User: The target is a eukaryotic 2'-phosphotransferase, with this sequence: MKKSYGGKRRDDNPDVGLSKKLAWLLRHGAEKEGLNMGSDGYVLLQEIMSRNDFSTITFDKVKSVVDNNDKKRFEMIQKEHNGKIEWFIRASQGHTISSINDEELLDKISLDVASSLGIVVHGTYKQFWEPISKEGLKTMQRNHIHFAIGYPGDKEVISGMRKTCDVYIEIDLVKAINDGIDFFMSKNNVVLTSGINKVLPPKYFKVVKDRNGKILFAQPEKLVEQKDDNKEEIEEQKQSN

The starting minibinder is: MSIDELIRELDDILDDFYFGVGSNPYEELYLFAERELGISIAEAMRLAEEMDMEEMYDYFKEKLR

The predicted pose of the binder on its target:
């Protein structure tokens, strides 16, 4: 076999190939390919199915790939279009397309929900930790910074991060929301934010660990009563400056 | 590691870009560039400001030759 897919890659399933085409089109390629994508991320399925590279792909195949995806990467719905009920499809998250409206694609996380979510974590690599610790997490070319609910290996949690990540940044979701940063939940339980001007500053990192549990960073904790006094003192400093 | 093996690894990174969640898929590409091509992470990040993922894949694949 020219490209070895021995035990490392068991993804020669044609459904994986279709999933990759859909993910690219719906997350990244829609504008380049002239697809009409709504601000909620939905594209008329017939527009996709009419493409030359989909000429041998049936509706049933697409529906099966969407319905059987264990990570729930795609959503399909029926909507009225030109007086007829038609199928639409979108990616649940991961977009780089700038016309997406977060509140139309995603569910905004309220403070009450944030308080009950538990551990919200972003996976990265040791090579990137030093710049992240100074500059914060950035959306880069994607629309959002992505977080998992829970650490990799938690049985009941579908982790959204790569298993190769060796640095875990746990964020203070409640503090960030209280400071006016919007966070969203995708249909497949990924926590998302565009931060402040595409950056989540390091002041919102609660604790940062490597894969062995070594703490690379932790926010200092202050007493509640001193915190109240410091809050008033800070405001007086801002007025005098 | 042979050129064919490096191209397969780069193909795997591109596949992870299409399906990756909960992390920044460009970080894997930057690590590949530093490790295998001698392109610093800072340079790879600067390229990403001007190129999309498929353009960077093609660029790095060309560099392997």
């Amino acid at each position: 076999m020219k490209k070895s897919y021995g035990g490392k890659r068991r993804d020669d399933n044609p459904d994986v190939g279709l999933s990759k085409k859909l993910a690219w089109l719906l997350r990244h390629g829609a504008e380049k390919e002239g697809l009409n994508m709504g601000s909620d991320g939905y594209v008329l399925l017939q527009e996709i199915m009419s493409r030359n590279d989909f000429s041998t792909i049936t509706f049933d195949k697409v529906k099966s790939v969407v319905d059987n995806n264990d990570k729930k990467r795609f959503e399909m719905i029926q909507k009225e279009h030109n007086g007829k009920i038609e199928w639409f499809i979108r990616a649940s998250q991961g977009h780089t397309i700038s016309s997406i409206n977060d509140e139309e694609l995603l569910d905004k996380i309220s403070l009450d929900v944030a308080s009950s979510l538990g551990i919200v974590v972003h996976g990265t690599y040791k090579q990137f930790w030093e710049p992240i610790s100074k500059e914060g997490l950035k959306t880069m070319q994607r629309n959002h910074i992505h977080f998992a609910i829970g650490y990799p290996g938690d049985k009941e949690v579908i982790s959204g991060m790569r298993k190769t990540c060796d640095v875990y940044i746990e964020i203070d979701l409640v503090k960030a929301i209280n400071d006016g940063i919007d966070f969203f939940m995708s249909k497949n339980n990924v926590v998302l934010t565009s931060g402040i001007n595409k950056v989540l500053p390091p002041k919102y990192f609660k604790v940062v660990k490597d894969r062995n549990g070594k703490i690379l960073f932790a926010q200092p904790e202050k007493l509640v009563e001193q915190k109240d006094d410091n809050k008033e003192e800070i405001e007086e400093q801002k007025q005098s400056n | 590691m042979s050129i064919d093996e490096l191209i397969r690894e780069l193909d795997d990174i591109l596949d992870d870009f299409y399906f990756g969640v909960g992390s920044n898929p460009y970080e894997e590409l930057y690590l590949f560039a530093e490790r295998e091509l001698g392109i610093s992470i800072a340079e790879a990040m600067r390229l990403a400001e001007e190129m999309d993922m498929e353009e960077m894949y093609d660029y790095f694949k060309e560099k392997l030759r």

Reply: All structures and changes in binding discussed here are computed predictions, unconfirmed by measurement.

User: If Phe17Trp and Tyr18Leu go into the binder's first helix, is the complex more or less stable?

Reply: More stable, by prediction, so this becomes the baseline. Trp17 keeps phenylalanine's contact with the target's His28, adds a backbone hydrogen bond to it and reaches Trp24. Leu18 stays against target Trp24 and picks up Tyr5, though tyrosine's backbone hydrogen bond to Arg27 disappears. The larger indole may cover this aromatic patch better, but either substitution could be responsible.

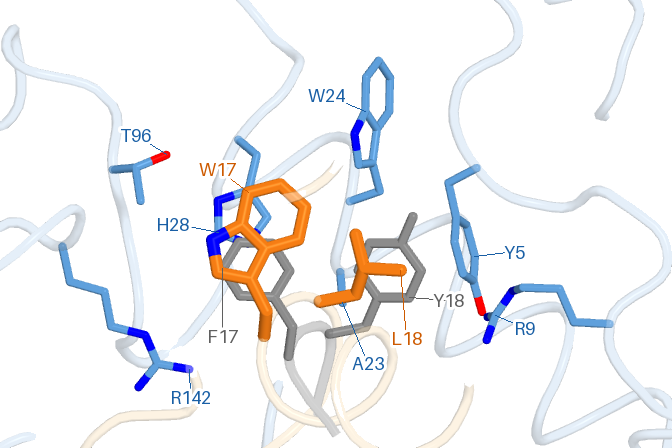
Phe17Trp and Tyr18Leu, with old side chains in gray, new ones in orange and target residues, including Tyr5, Trp24 and His28, in blue. Only one of the repeated predictions is pictured each time, with dashes for its possible hydrogen bonds; a bond that most other predictions lack is treated as absent in the text.

User: Does Val21Glu, in the loop after that helix, make the association less stable?

Reply: No, it is predicted to become more stable, and Glu21 joins the baseline. Valine lay against the target's Lys71 and Ser159, with a backbone hydrogen bond to Gly160. Glutamate trades these for salt bridges with Lys71 and Arg73, so the likely benefit is placing an acid beside positive charges.

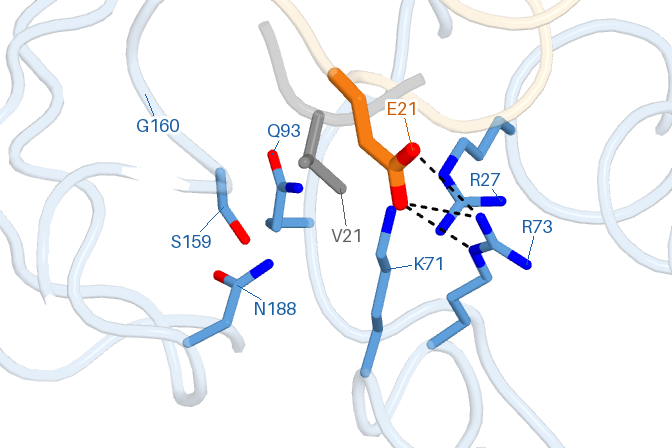
Val21Glu with target Lys71, Arg73, Ser159 and Gly160.

User: How does Arg8Asp, in the first helix, change affinity?

Reply: It probably leaves it unchanged, so the baseline stays. The binder's Arg8 only grazes the target's Arg10, and aspartate finds no lasting partner. Removing a like charge might seem useful, but this position appears too peripheral to matter much.

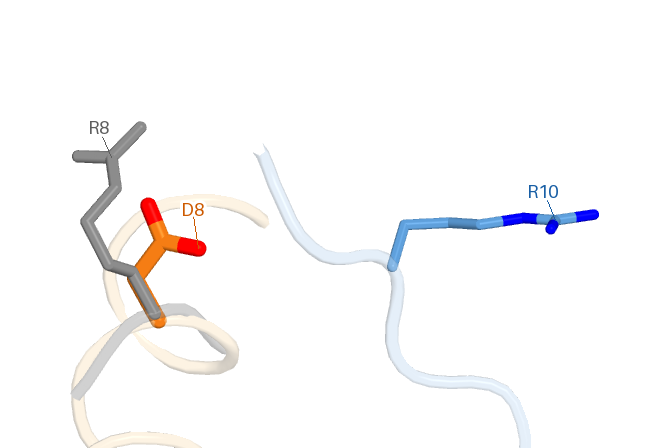
Arg8Asp with target Arg10.

User: Do Glu28Asp and Tyr30Met, in the second helix, hurt binding?

Reply: Yes, they are predicted to hurt, and neither is kept. Glu28 rests against the target's Tyr125 and hydrogen-bonds to it, whereas the shorter aspartate forms a salt bridge with Arg162 instead. Tyr30 covers target Phe128 and Met140, but methionine retains only Phe128. Either lost contact could account for the decline.

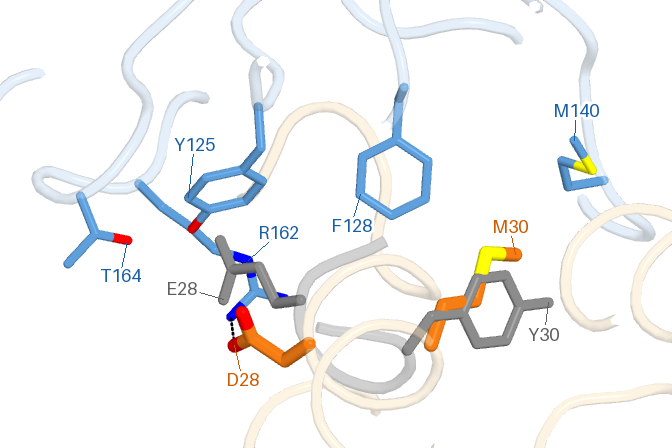
Glu28Asp and Tyr30Met with target Tyr125, Phe128, Met140 and Arg162.

User: With Asp15Val in the first helix and Glu28Gln in the second, is the complex more or less stable?

Reply: Less stable in the model, so the baseline holds. Asp15 forms salt bridges with the target's Arg9 and Lys20, while valine merely leans on Lys20. Gln28 touches target Tyr125 and Arg162 but lacks glutamate's hydrogen bond to Tyr125. Both substitutions remove negative charge near basic residues, a plausible cost that this pair cannot apportion.

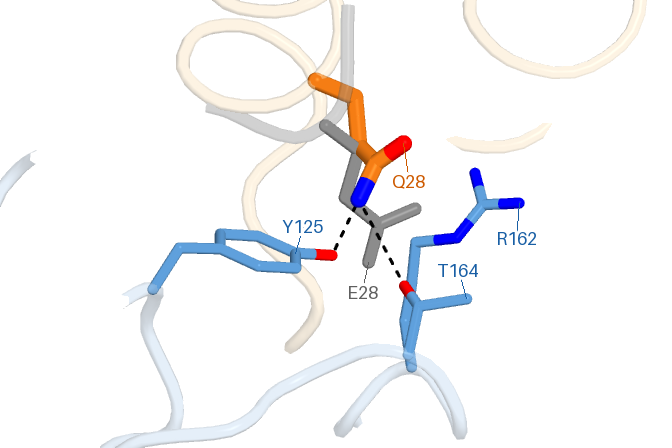
Glu28Gln with target Tyr125, Arg162 and Thr164.

User: Does Glu27Lys, in the second helix, make the association less stable?

Reply: Yes, the computed association is less stable, and Glu27 stays. Glutamate hydrogen-bonds to the target's Thr124 while lying along Tyr125 and Phe128. Lysine keeps only the Phe128 contact. Its amine cannot accept a hydrogen bond as a carboxylate does, which may be why it suits this site poorly.

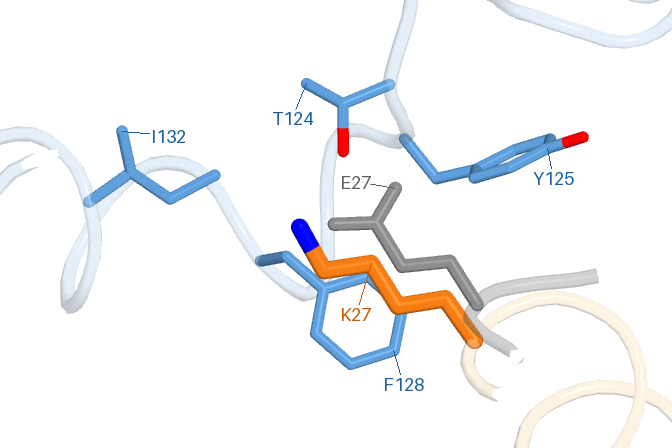
Glu27Lys with target Thr124, Tyr125 and Phe128.

User: How do Asp4Glu, Arg8Asp, Met45Gln and Met51Tyr together change affinity?

Reply: They probably raise it, and all enter the baseline. The contacts do not explain why. In the first helix, position 4 has no stable partner before or after, and position 8 only brushes the target's Arg10. Gln45, in the third helix, gains a faint contact with target Phe128, while Tyr51, in the following loop, loses methionine's faint one with Gln141. Arg8Asp alone looked neutral, so the gain presumably involves the others.

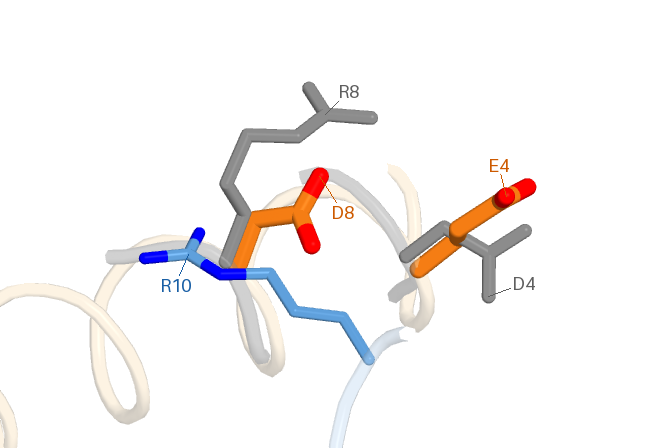
Asp4Glu and Arg8Asp with target Arg10.

User: Does Gly22Gln, in the loop between the first two helices, hurt binding?

Reply: Yes, modelled binding weakens, so glycine remains. Gly22 makes a backbone hydrogen bond to the target's Arg142. Glutamine reaches target Ala148 but gives up that bond, and the neighbouring Glu21 loses its salt bridge with Lys71. A side chain here may push the loop out of its preferred arrangement.

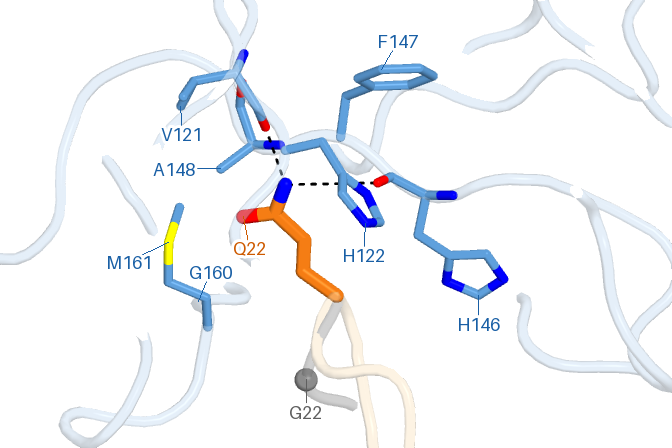
Gly22Gln with target His146, Ala148 and Gly160.

User: If Leu14Tyr goes into the first helix and Tyr26Leu into the second, is the complex more or less stable?

Reply: The prediction is more stable, making this the new baseline. Position 14 exchanges contact with the target's Arg9 for a light touch on Trp24. Tyr26 lay against target Gln141, whereas leucine meets both Gln141 and Met140, and the binder's Asn24 also settles against Met140. Better nonpolar coverage of that methionine is a reasonable explanation, though the substitutions are not separated.

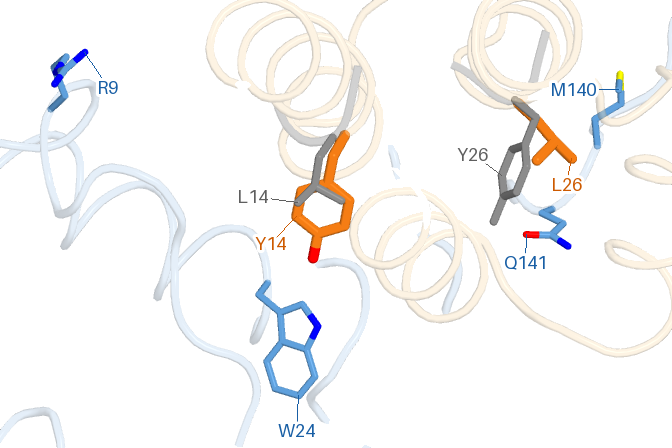
Leu14Tyr and Tyr26Leu with target Arg9, Trp24, Met140 and Gln141.

User: Does Leu26Val make the association less stable?

Reply: Yes, it is expected to be less stable, so Leu26 is retained. Valine touches the same target residues, Met140 and Gln141, and elsewhere the binder's Ile41 loses contact with Gln127. The local contacts say little about the cause. Valine is shorter and less favourable in helices, either of which could loosen the fit.

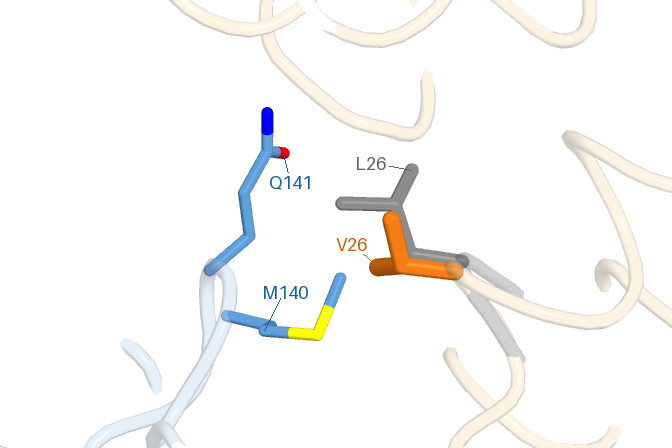
Leu26Val with target Met140 and Gln141.

User: How do Leu26Lys and Glu27Ala change affinity?

Reply: They probably lower it sharply, and both are dropped. Lys26 hydrogen-bonds to the target's Gln141 but abandons leucine's nonpolar contacts. Ala27 keeps target Phe128 while losing glutamate's hydrogen bond to Thr124 and its contact with Met140. The binder's Asn24 and Tyr30 also leave Met140, so the combined damage may come from uncovering that patch and removing a polar anchor.

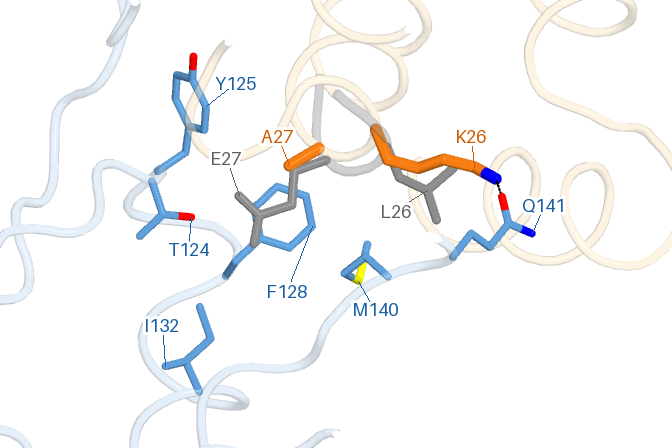
Leu26Lys and Glu27Ala with target Thr124, Phe128, Met140 and Gln141.

User: Do Glu4Ile and Glu27Ile hurt binding?

Reply: Yes, predicted binding suffers, and the baseline is unchanged. Position 4 stays clear of the target either way. Ile27 nestles against target Tyr125, Phe128 and Met140 but cannot hydrogen-bond to Thr124. Lysine and alanine lost that bond too, suggesting that nonpolar contact cannot replace it, although Glu4Ile may contribute here.

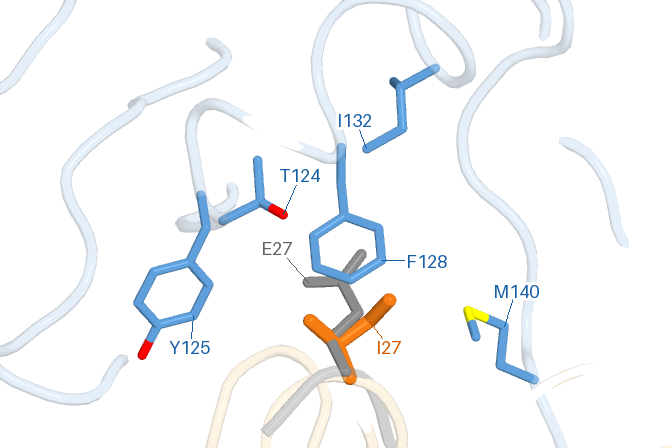
Glu27Ile with target Thr124, Tyr125, Phe128 and Met140.

User: With Asp15Val and Glu28Asp, is the complex more or less stable?

Reply: About equally stable, as computed, so the baseline stands. Val15 gives up the salt bridge with the target's Lys20 and hardly reaches it. Asp28 loses glutamate's hydrogen bond to target Thr164 but preserves the one to Tyr125 and the salt bridge with Arg162. This hints that Glu28Gln and Tyr30Met were the costly halves of the earlier pairs, though the baseline has changed since then.

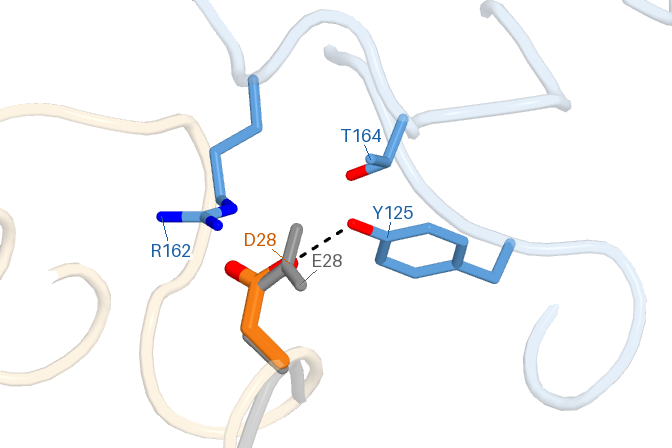
Glu28Asp with target Tyr125, Arg162 and Thr164.

User: Do Glu4Lys, Gly22Val, Ile41Arg and Arg65Thr make the association less stable?

Reply: Yes, far less stable in the prediction, and none is carried forward. Positions 4 and 65, near the binder's ends, make no lasting contact before or after. Val22 keeps the backbone bond to the target's Arg142 and presses in among His146, Phe147, Ala148, Gly160, Met161 and Val190. Arg41, in the third helix, retains isoleucine's contacts with target Gln127 and Phe128 and hydrogen-bonds to the Gln127 backbone.

Meanwhile the binder's Leu18 loses its hold on Ala23 and His28. Crowding at position 22 or added positive charge could outweigh the new contacts, but no single cause is isolated.

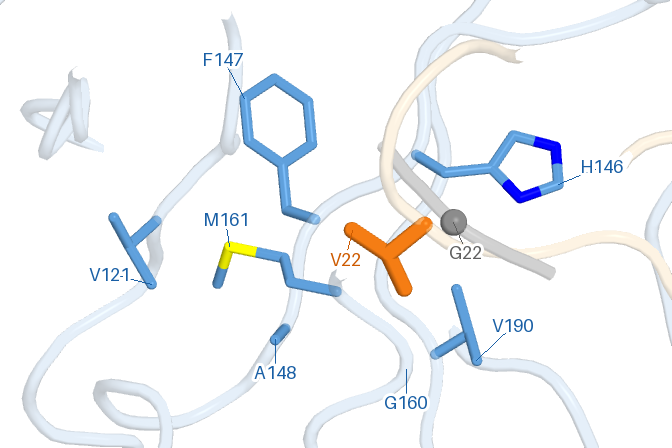
Gly22Val with target His146, Phe147, Ala148, Gly160, Met161 and Val190.

User: How do Leu18Tyr and Ile41Phe change affinity?

Reply: They probably lower it substantially, so both are set aside. Leu18 fits against the target's Lys20, Ala23 and Trp24, with a backbone hydrogen bond to His28. Tyrosine keeps only Trp24 and shifts the backbone bond to Arg27, while the binder's Glu21 loses its bridge to Lys71. Phe41 has the same partners as isoleucine, target Gln127 and Phe128. The contacts point to a poorer fit at position 18, without clearing Phe41.

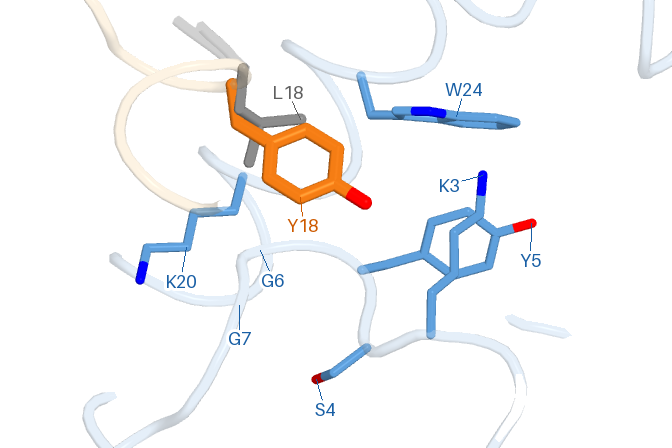
Leu18Tyr with target Tyr5, Lys20 and Trp24.

User: Does Phe19Ser, at the end of the first helix, hurt binding?

Reply: Yes, it is predicted to weaken binding, and Phe19 stays. The ring lies against the target's Ser19, Lys20, Ala23 and Arg73. Serine preserves the backbone hydrogen bond to Arg27 and the Arg73 contact but loses the rest, probably leaving that space underfilled.

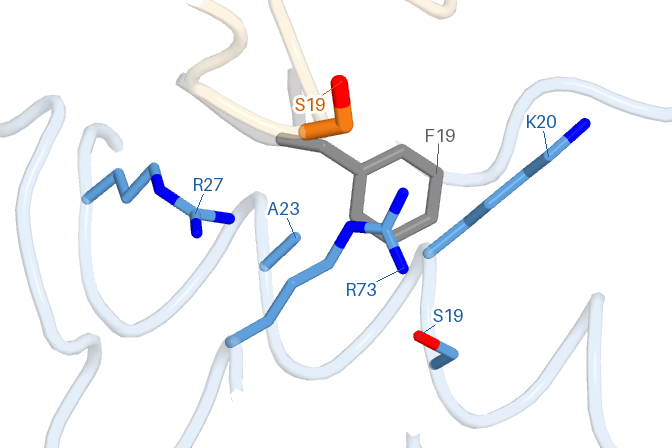
Phe19Ser with target Ser19, Lys20, Ala23, Arg27 and Arg73.

User: Which design is best overall?

Reply: The baseline set in the round with Leu14Tyr and Tyr26Leu, which is predicted to bind far better than the starting design. It also carries Asp4Glu, Arg8Asp, Phe17Trp, Tyr18Leu, Val21Glu, Met45Gln and Met51Tyr.

Its sequence is: MSIEELIDELDDIYDDWLFGEGSNPLEELYLFAERELGISIAEAQRLAEEYDMEEMYDYFKEKLR

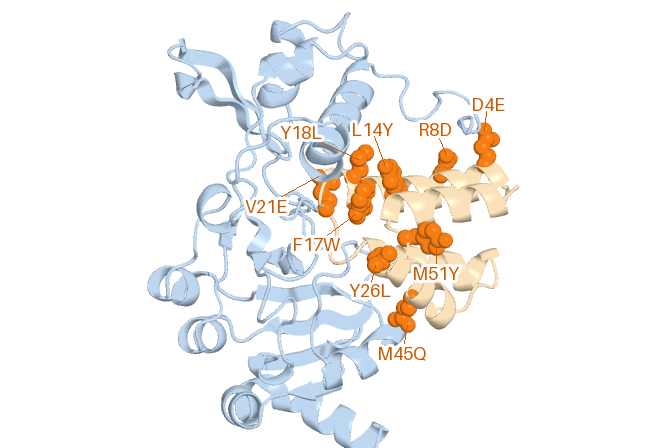
The whole final complex, with the target in pale blue, the binder in pale orange and side chains that differ from the start as orange spheres.

User: What does this target want from a binder?

Reply: The predictions favor well-fitted nonpolar side chains alongside carefully placed acids. In the binder's first helix, that means Trp17 against the target's His28, Leu18 against Ala23 and Trp24, and a large ring at 19 beside Lys20 and Arg73. In the loop, they favor Glu21 facing target Lys71 and Arg73, followed by glycine at 22.

In the second helix, they favor Leu26 on the target's Met140, Glu27 bonded to Thr124, an acid at 28 near Tyr125 and Arg162, and Tyr30 over Phe128 and Met140. The binder's Leu31 and Ile41 complete the cover of target Phe128. The firmest evidence is for positions 19, 21, 22, 26 and 27, each substituted alone.

The models argue against shrinking Phe19 or Leu26, giving position 22 a side chain and replacing Glu27. Less certainly, they disfavor tyrosine at 18 and a neutral residue at 28. Additional contacts alone do not guarantee better predicted binding.